The site on this bacterial DUF1844 domain-containing protein asks a binder to satisfy several kinds of chemistry at once. Its helices display aromatic and aliphatic side chains right beside acidic and basic ones, while its proline-rich loops offer nonpolar rings and exposed backbone. A partner has to cover the greasy surface without stranding the polar groups around it.

Target sequence: MTETKNPQLPPASLESLFYMLATSAMVNLGLVPNPVDQKTVRNLQAAQHSIDLLGVIREKTLGNLSPQELRLLDDILHDLRMKFVKATSPSEHNQEKGTTP

Starting design, a 93-residue minibinder: SGEDEEEREREIEREAKALRKELMEMVKEIKRKLRKVDSAAAKKAYKIAEGIEKLLDMIEEGEGDPLMALLAAKHGAYMLTFLLKEANQLLAQ

Modelled complex:
Amino acid sequence: MTETKNPQLPPASLESLFYMLATSAMVNLGLVPNPVDQKTVRNLQAAQHSIDLLGVIREKTLGNLSPQELRLLDDILHDLRMKFVKATSPSEHNQEKGTTP
Amino acid sequence: SGEDEEEREREIEREAKALRKELMEMVKEIKRKLRKVDSAAAKKAYKIAEGIEKLLDMIEEGEGDPLMALLAAKHGAYMLTFLLKEANQLLAQ
């Protein structure tokens, strides 16, 4: 009905906070460039901080999330934690650049 | 429940596609407005708009987790709305 009249911000919601923190984690994992300066960097301390904040939100909102909100937050936390572990894996930091088969 | 997950993934893809289309129109409008202003602030905002455009292109190419790409795009939508306000303010001066 009205979605084409104006550009819309995401509503003020807990999901908007999830977007912000997840994007910060992905930028700091080096998975997407920072849109502000278009640079790709890895800052694992900052990535861990954003992931830990999402974890704090999960603990503090326990029992107050819709099933969809909880599913989303848990999917985000699982995915980011796996990516963080992968980024700190010894095989990842051995960057030897050979071509693999 | 595999059908429910597949339907949810389709909804995510449809939402991401619609959102990307809307955001690309916003990016073009913002860049057009900022090119009319000869200032350091306008040049900085233009570069940020280009960075968001690049992020949107990466989402289109499907290079990663579709959920993470959609979440990044929704945050990018927030940034573009702010940039549009900034562009309008700079033009008004």

All structures and rankings here come from computation, and none reflects a measured affinity.

In the starting model, binder helix 3 lies against the target's helices, from Tyr19 to Met26 and from Asp75 to Asp79, and reaches target Leu9. Helix 2 follows the target loop from Val32 to Gln38, and helix 1 meets target Arg71 and Pro7. Each step changes the baseline, meaning the best binder so far, which at first is the starting design.

## Step 1: positions 22 and 72

Glu22Met/Ala72Ser ranks lower than the baseline and is dropped. Binder Glu22, in helix 1, only grazes target Asn6, Pro7 and Gln8, while Ala72, in helix 3, sits lightly against target Thr23 and Met26. The variant cannot be placed with confidence. A hydroxyl at 72 may be awkward in a partly nonpolar spot, but either change could be responsible.

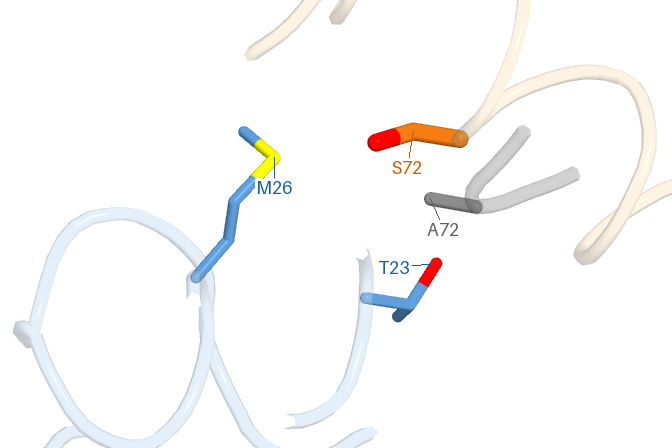
Ala72Ser near target Thr23 and Met26, with the old side chain in gray, the new one in orange and target residues in blue. In every panel, a dashed line is a polar contact in that particular model; some don't hold up in repeat predictions, and the text doesn't count them.

## Step 2: position 50

Glu50Tyr ranks about level, so the baseline stands. The helix 2 glutamate just brushes target Gln38, and tyrosine finds no lasting partner. Although binder His75 gains contact with target Tyr19, the new ring itself seems too peripheral to bury useful surface.

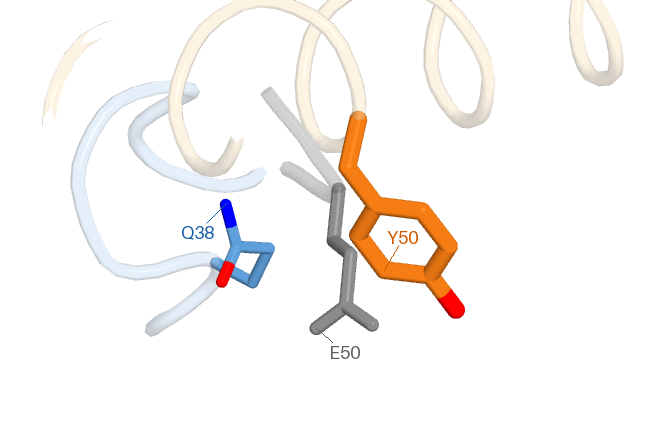
Glu50Tyr beside target Gln38.

## Step 3: positions 51 and 75

With Gly51Leu/His75Asn, the design ranks lower, and neither change is kept. Binder Gly51, in helix 2, lies at the edge of contact with target Pro35 and Gln38, and His75, in helix 3, rests on target Met20 and Thr23. No reliable pose emerges. Leucine may crowd the loop, or asparagine may cover less than the histidine ring does; the pair leaves this open.

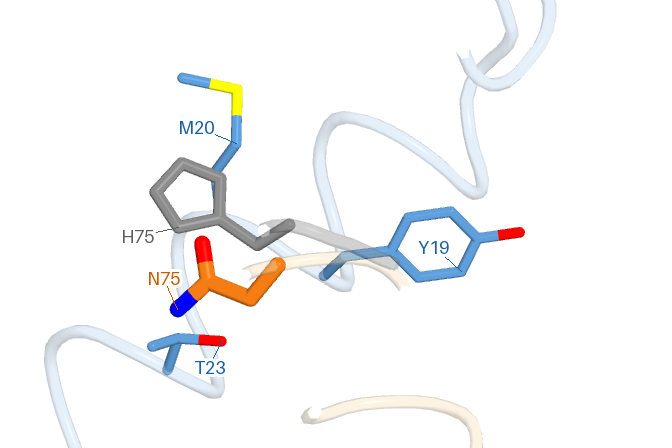
His75Asn, with the variant laid onto the earlier design's pose, near target Tyr19, Met20 and Thr23.

## Step 4: position 22

Glu22Asp leaves the ranking essentially unchanged and is not adopted. The shorter acid gives up glutamate's faint contact with target Asn6 to Gln8. Elsewhere, binder Lys54 hydrogen-bonds to target Gln38, Leu84 meets target Pro7, and Asn88 bonds to the backbone of target Lys5, all without a net benefit.

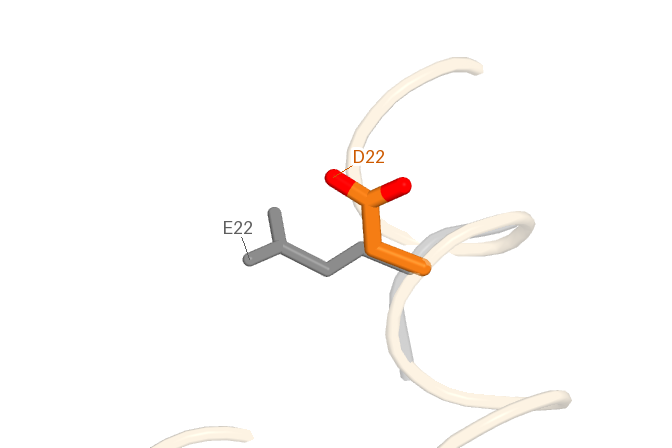
Glu22Asp, with the old binder laid onto the new pose and no target residue near enough to draw.

## Step 5: position 55

Leu55Ile ranks about the same, and leucine stays. In the baseline this helix 2 residue leans on target Val32. Isoleucine keeps the size and nonpolar character while branching closer to the backbone, but the variant's placement is too uncertain to show what it touches.

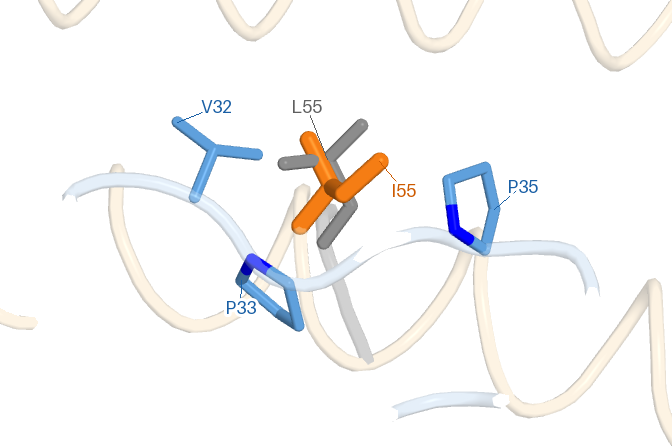
Leu55Ile with target Val32, Pro33 and Pro35.

## Step 6: positions 26 and 58

Met26Ile/Met58Phe roughly ties with the baseline and is set aside. Binder position 26, in helix 1, loses its contact with target Pro7. In helix 2, Phe58 spreads over target Leu31, Val32 and Pro33, where methionine meets only Pro33. Binder Met68 trades target Asp79 for Leu31, and binder Leu67 picks up that aspartate. Gains and losses may cancel.

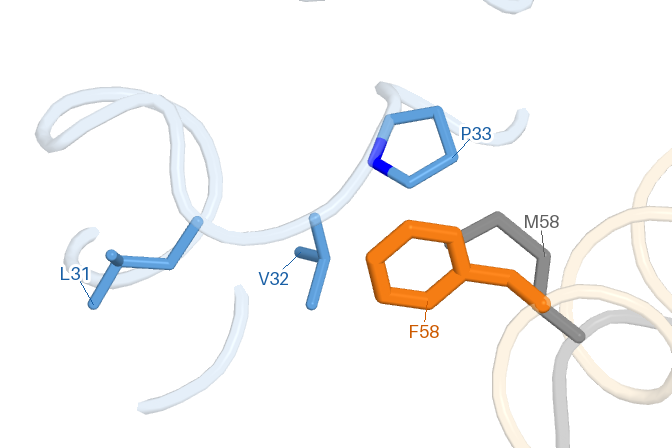
Met58Phe against target Leu31, Val32 and Pro33.

## Step 7: position 71

Leu71Pro ranks lower and is discarded. Binder Leu71 projects from helix 3 onto target Tyr19 and Ile76, whereas the proline variant has no dependable pose. Proline lacks the amide hydrogen that a helix uses for bonding, so it probably distorts the binder's main contact helix.

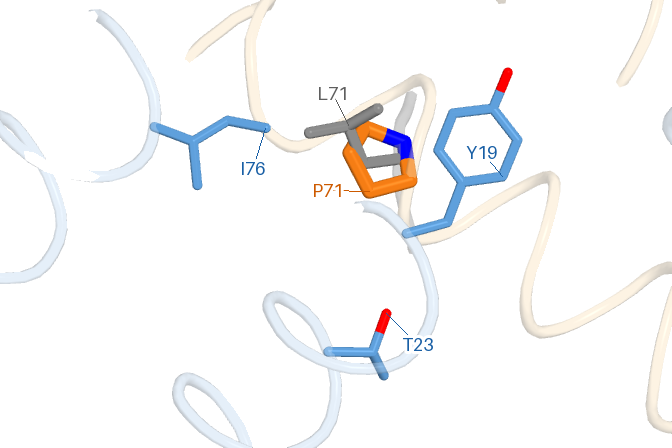
Leu71Pro, with the variant laid onto the earlier design's pose, among target Tyr19, Thr23 and Ile76.

## Step 8: position 71

Leu71Ala ranks far higher and becomes the baseline. Alanine gives up leucine's contact with target Ile76 but still meets target Tyr19, and a backbone hydrogen bond now links it to target Thr23. Binder Leu55 also gains target Pro35, while binder Thr81 and Leu84 reach target Pro7. A plausible reading is that leucine props the helices apart. Alanine would let them settle together while, unlike proline, keeping helix 3 regular.

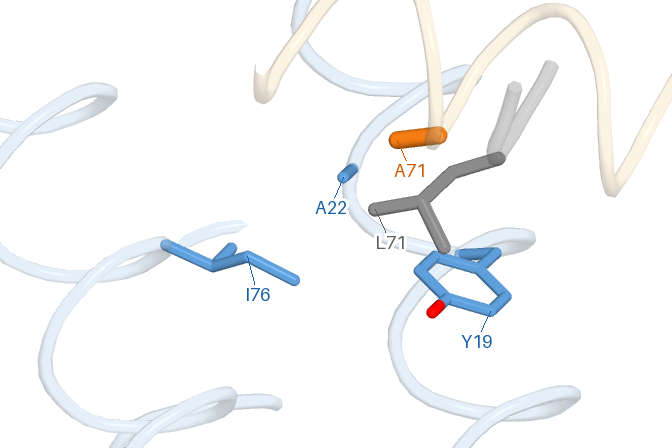
Leu71Ala among target Tyr19, Ala22 and Ile76.

## Step 9: positions 48 and 72

Ile48Val/Ala72Arg ranks far lower than the new baseline and goes no further. Both original contacts are light: binder Ile48, in helix 2, with target Pro35 and Val36, and Ala72 with target Thr23 and Met26. The variant has no trustworthy placement. A long, charged arginine may not fit where alanine does, though the smaller valine could also contribute.

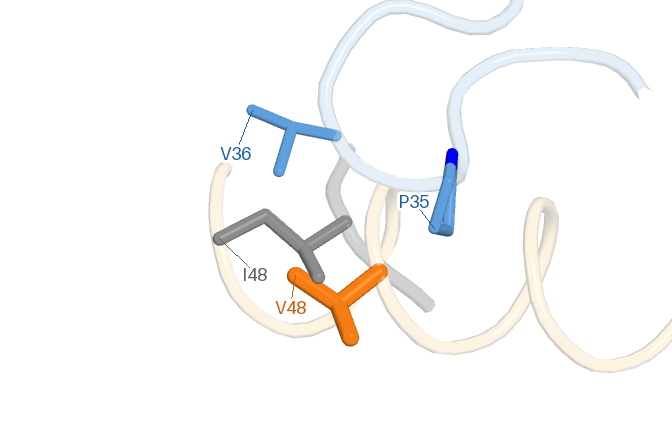
Ile48Val beside target Pro35 and Val36.

## Step 10: position 71

Ala71Tyr sends the design far lower in rank, so alanine stays. Its contact with target Tyr19 and hydrogen bond to target Thr23 give way to an uncertain pose. Together with the leucine result, this suggests that there is little room here for a bulky side chain.

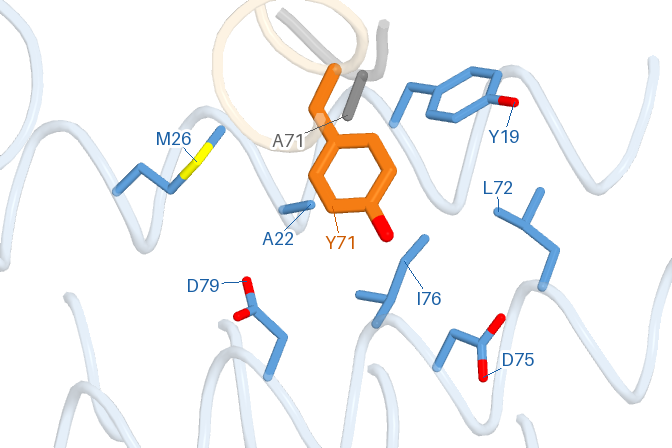
Ala71Tyr with surrounding target residues, including Tyr19, Ala22, Met26 and Ile76.

## Step 11: position 54

Lys54Val ranks far lower and is not kept. The helix 2 lysine lies against target Pro33, which valine hardly reaches, and binder Thr81 loses target Pro7. Lysine's long hydrocarbon stem can cover a proline ring, so reach may matter more here than being wholly nonpolar. Valine is also less suited to a helix.

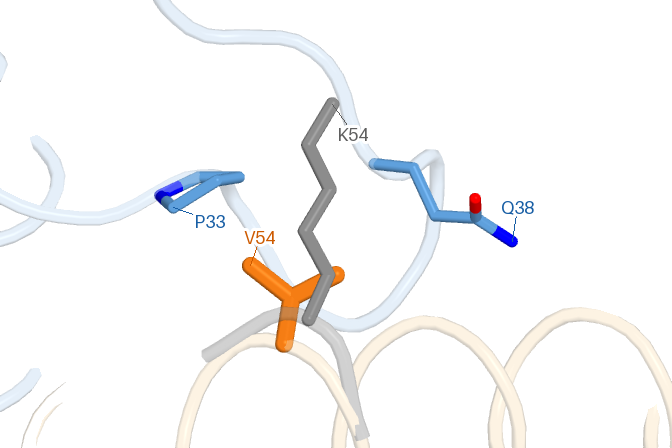
Lys54Val near target Pro33 and Gln38.

## Step 12: position 51

With Gly51Ile the design ranks far lower, and glycine is retained. Glycine only skims target Pro35 and Gln38, yet the isoleucine variant cannot be confidently positioned. The absence of a side chain probably leaves room for the target loop, which would also fit the lower rank of the Leu51 variant in step 3.

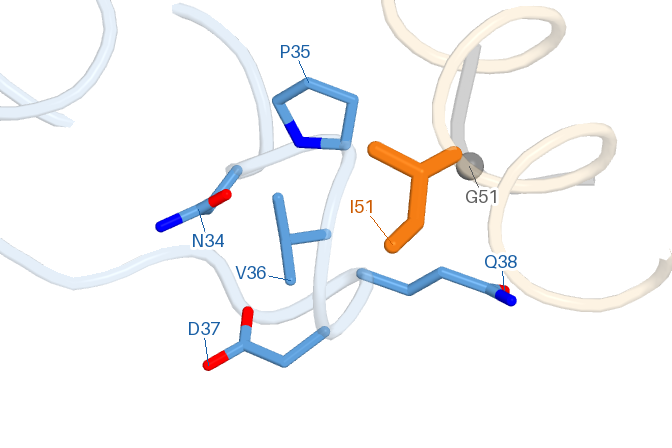
Gly51Ile, with the variant laid onto the earlier design's pose, beside target Asn34 through Gln38.

## Step 13: position 65

Asp65Glu ranks far lower, leaving the baseline in place. In the binder loop before helix 3, Asp65 forms a salt bridge with target Lys83 while sitting near the like charge of target Asp79. Glutamate keeps the bridge and escapes that close approach, but binder Leu55 loses target Pro35. These contacts do not readily explain so large a drop.

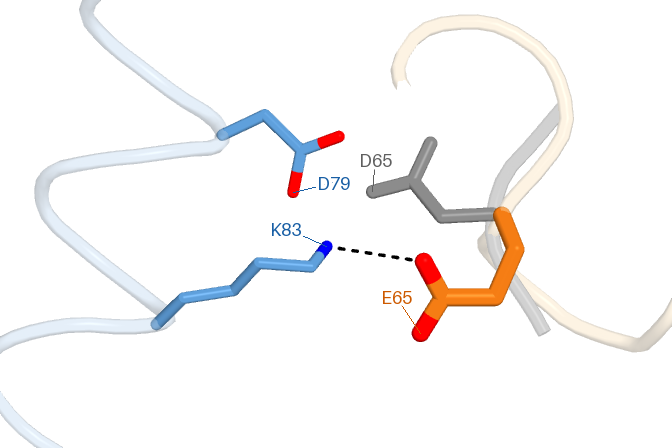
Asp65Glu with target Asp79 and Lys83.

## Step 14: positions 71 and 84

Ala71Ser/Leu84Met ranks far lower, and both changes are dropped. In helix 3 of the baseline, Ala71 engages target Tyr19 and Thr23, and Leu84 covers target Pro7. The variant yields no convincing pose. Burying serine's hydroxyl could be costly, as could a more flexible side chain at 84, and their effects cannot be separated.

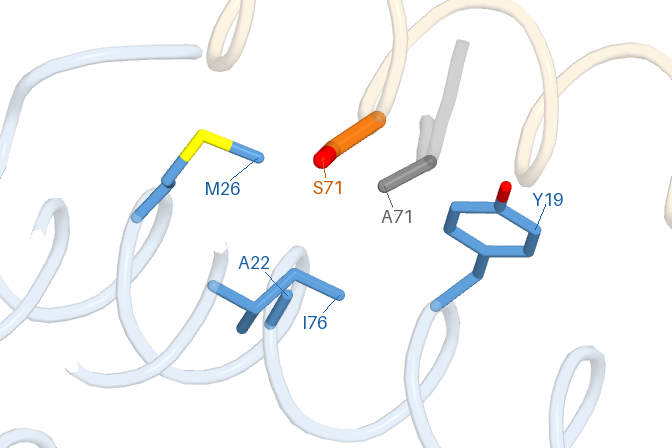
Ala71Ser among target Tyr19, Ala22, Met26 and Ile76.

## Step 15: positions 55 and 77

Leu55Ile/Ala77Glu ranks higher, and both changes carry forward. Binder Ile55 spans target Val32, Pro33 and Pro35, where leucine meets only Pro35. Position 77, in helix 3, has no stable target contact before or after. Broader coverage of the loop is an appealing explanation, but Leu55Ile alone is neutral on the earlier baseline in step 5, so neither change can take the credit.

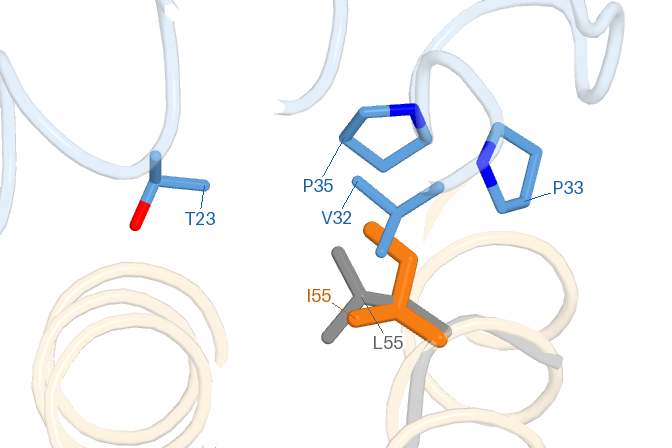
Leu55Ile with target Thr23, Val32, Pro33 and Pro35.

## Step 16: position 82

Phe82Leu ranks higher and joins the baseline. Both side chains reach from helix 3 to target Leu9. With leucine, binder Glu77 also meets target Pro10, and binder Lys85 hydrogen-bonds to the backbone of target Pro7. The smaller side chain may let the target's N-terminal segment lie more closely along the helix.

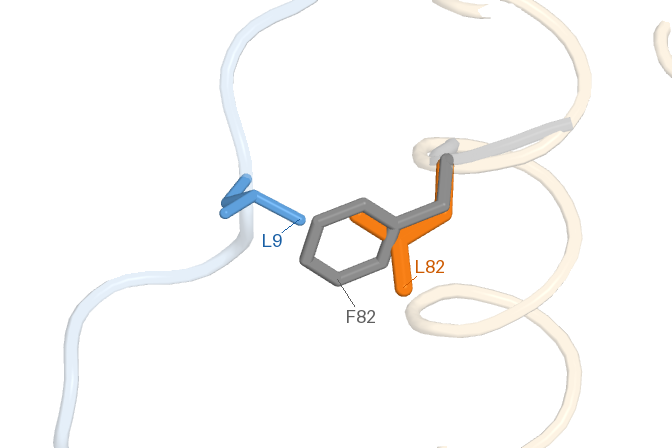
Phe82Leu beside target Leu9.

## Step 17: position 64

Gly64Leu moves the design higher in rank and is kept. The loop glycine has no steady partner, whereas leucine reaches target Val32. Meanwhile, binder Glu5 loses its salt bridge to target Arg71, Glu29 its hydrogen bond to target Thr4, and Met58 its contact with target Pro33. The added nonpolar contact appears to outweigh these losses.

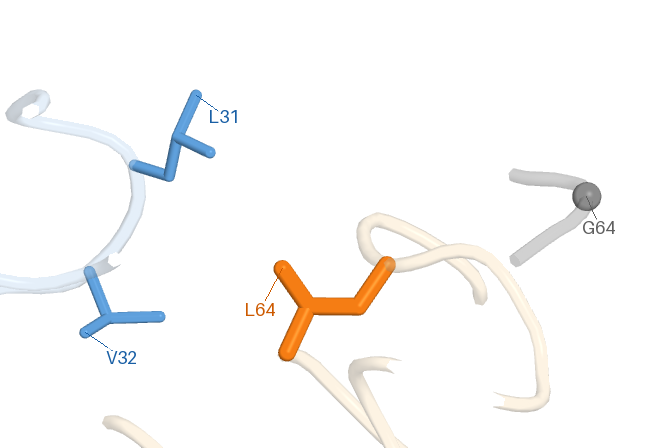
Gly64Leu, with the old binder laid onto the new pose, near target Leu31 and Val32.

## Step 18: position 8

Arg8Leu makes no clear difference to the rank, so arginine remains. In helix 1, Arg8 forms a salt bridge with target Asp75 but also lies against the similarly charged target Arg71. Leucine retains only a glancing contact with Arg71. Removing an attraction and a repulsion together may leave the balance intact.

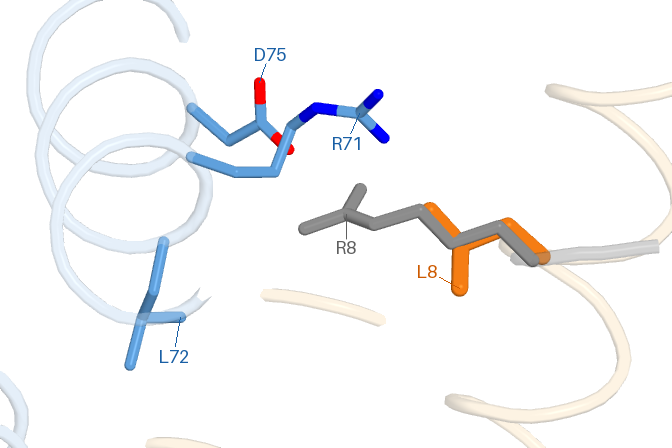
Arg8Leu near target Arg71, Leu72 and Asp75.

## Step 19: position 85

Lys85Tyr ranks on a par with the baseline and is not carried forward. Near the end of helix 3, lysine rests against target Pro7 and hydrogen-bonds to its backbone, while tyrosine lies against target Asn6 instead. The two arrangements seem to be of similar value.

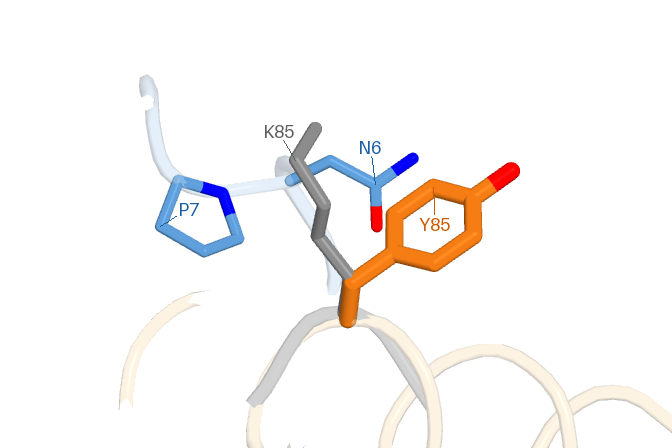
Lys85Tyr beside target Asn6 and Pro7.

## The resulting design

The best design overall comes from step 17. It carries Leu55Ile/Gly64Leu/Leu71Ala/Ala77Glu/Phe82Leu, ranks far higher than the start and has a confidently predicted interface.

Final sequence: SGEDEEEREREIEREAKALRKELMEMVKEIKRKLRKVDSAAAKKAYKIAEGIEKILDMIEEGELDPLMALAAAKHGEYMLTLLLKEANQLLAQ

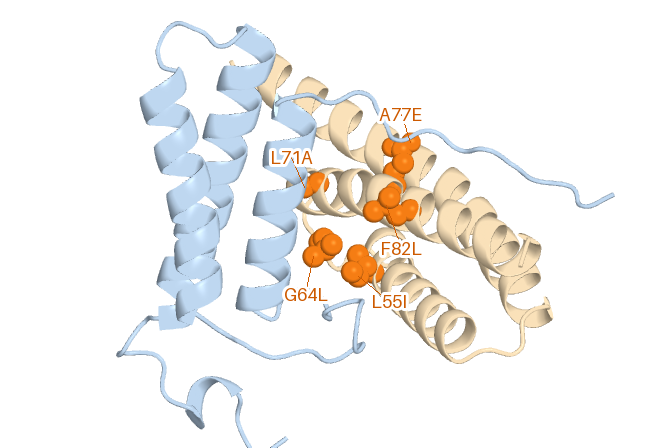
The whole final complex, with the target in pale blue, the binder in pale orange and side chains that differ from the start as orange spheres.

## What this target wants

The predictions favor a helix that fits closely against target Tyr19 and Thr23, with alanine at binder position 71. Around it, binder Leu67 and Met68 supply nonpolar contact with target Ile76, Met26 and Leu80, and binder Lys74 and His75 cover target Tyr19, Met20 and Thr23. Farther along, binder Tyr78, Thr81, Leu82 and Leu84 receive target Pro7 and Leu9, with leucine preferred to phenylalanine at 82. Of these positions, only 71 and 82 are tested individually.

At the target loop from Val32 to Gln38, the favored binder has glycine at 51, a long lysine at 54 and aliphatic side chains at 55 and 64, although Ile55 improves the rank only in a step shared with Glu77. Opposite target Lys83, aspartate is preferred to glutamate at binder position 65.

The predictions argue against bulk or proline at 71, a large side chain at 51 and valine at 54. Replacing Ala72 or His75, or putting serine at 71, also calls for caution, though that evidence comes from paired changes. The substitutions tried singly at binder positions 8, 22, 50 and 85 make little difference, which suggests that predicted binding depends more on close fit at the center than on contacts around the rim.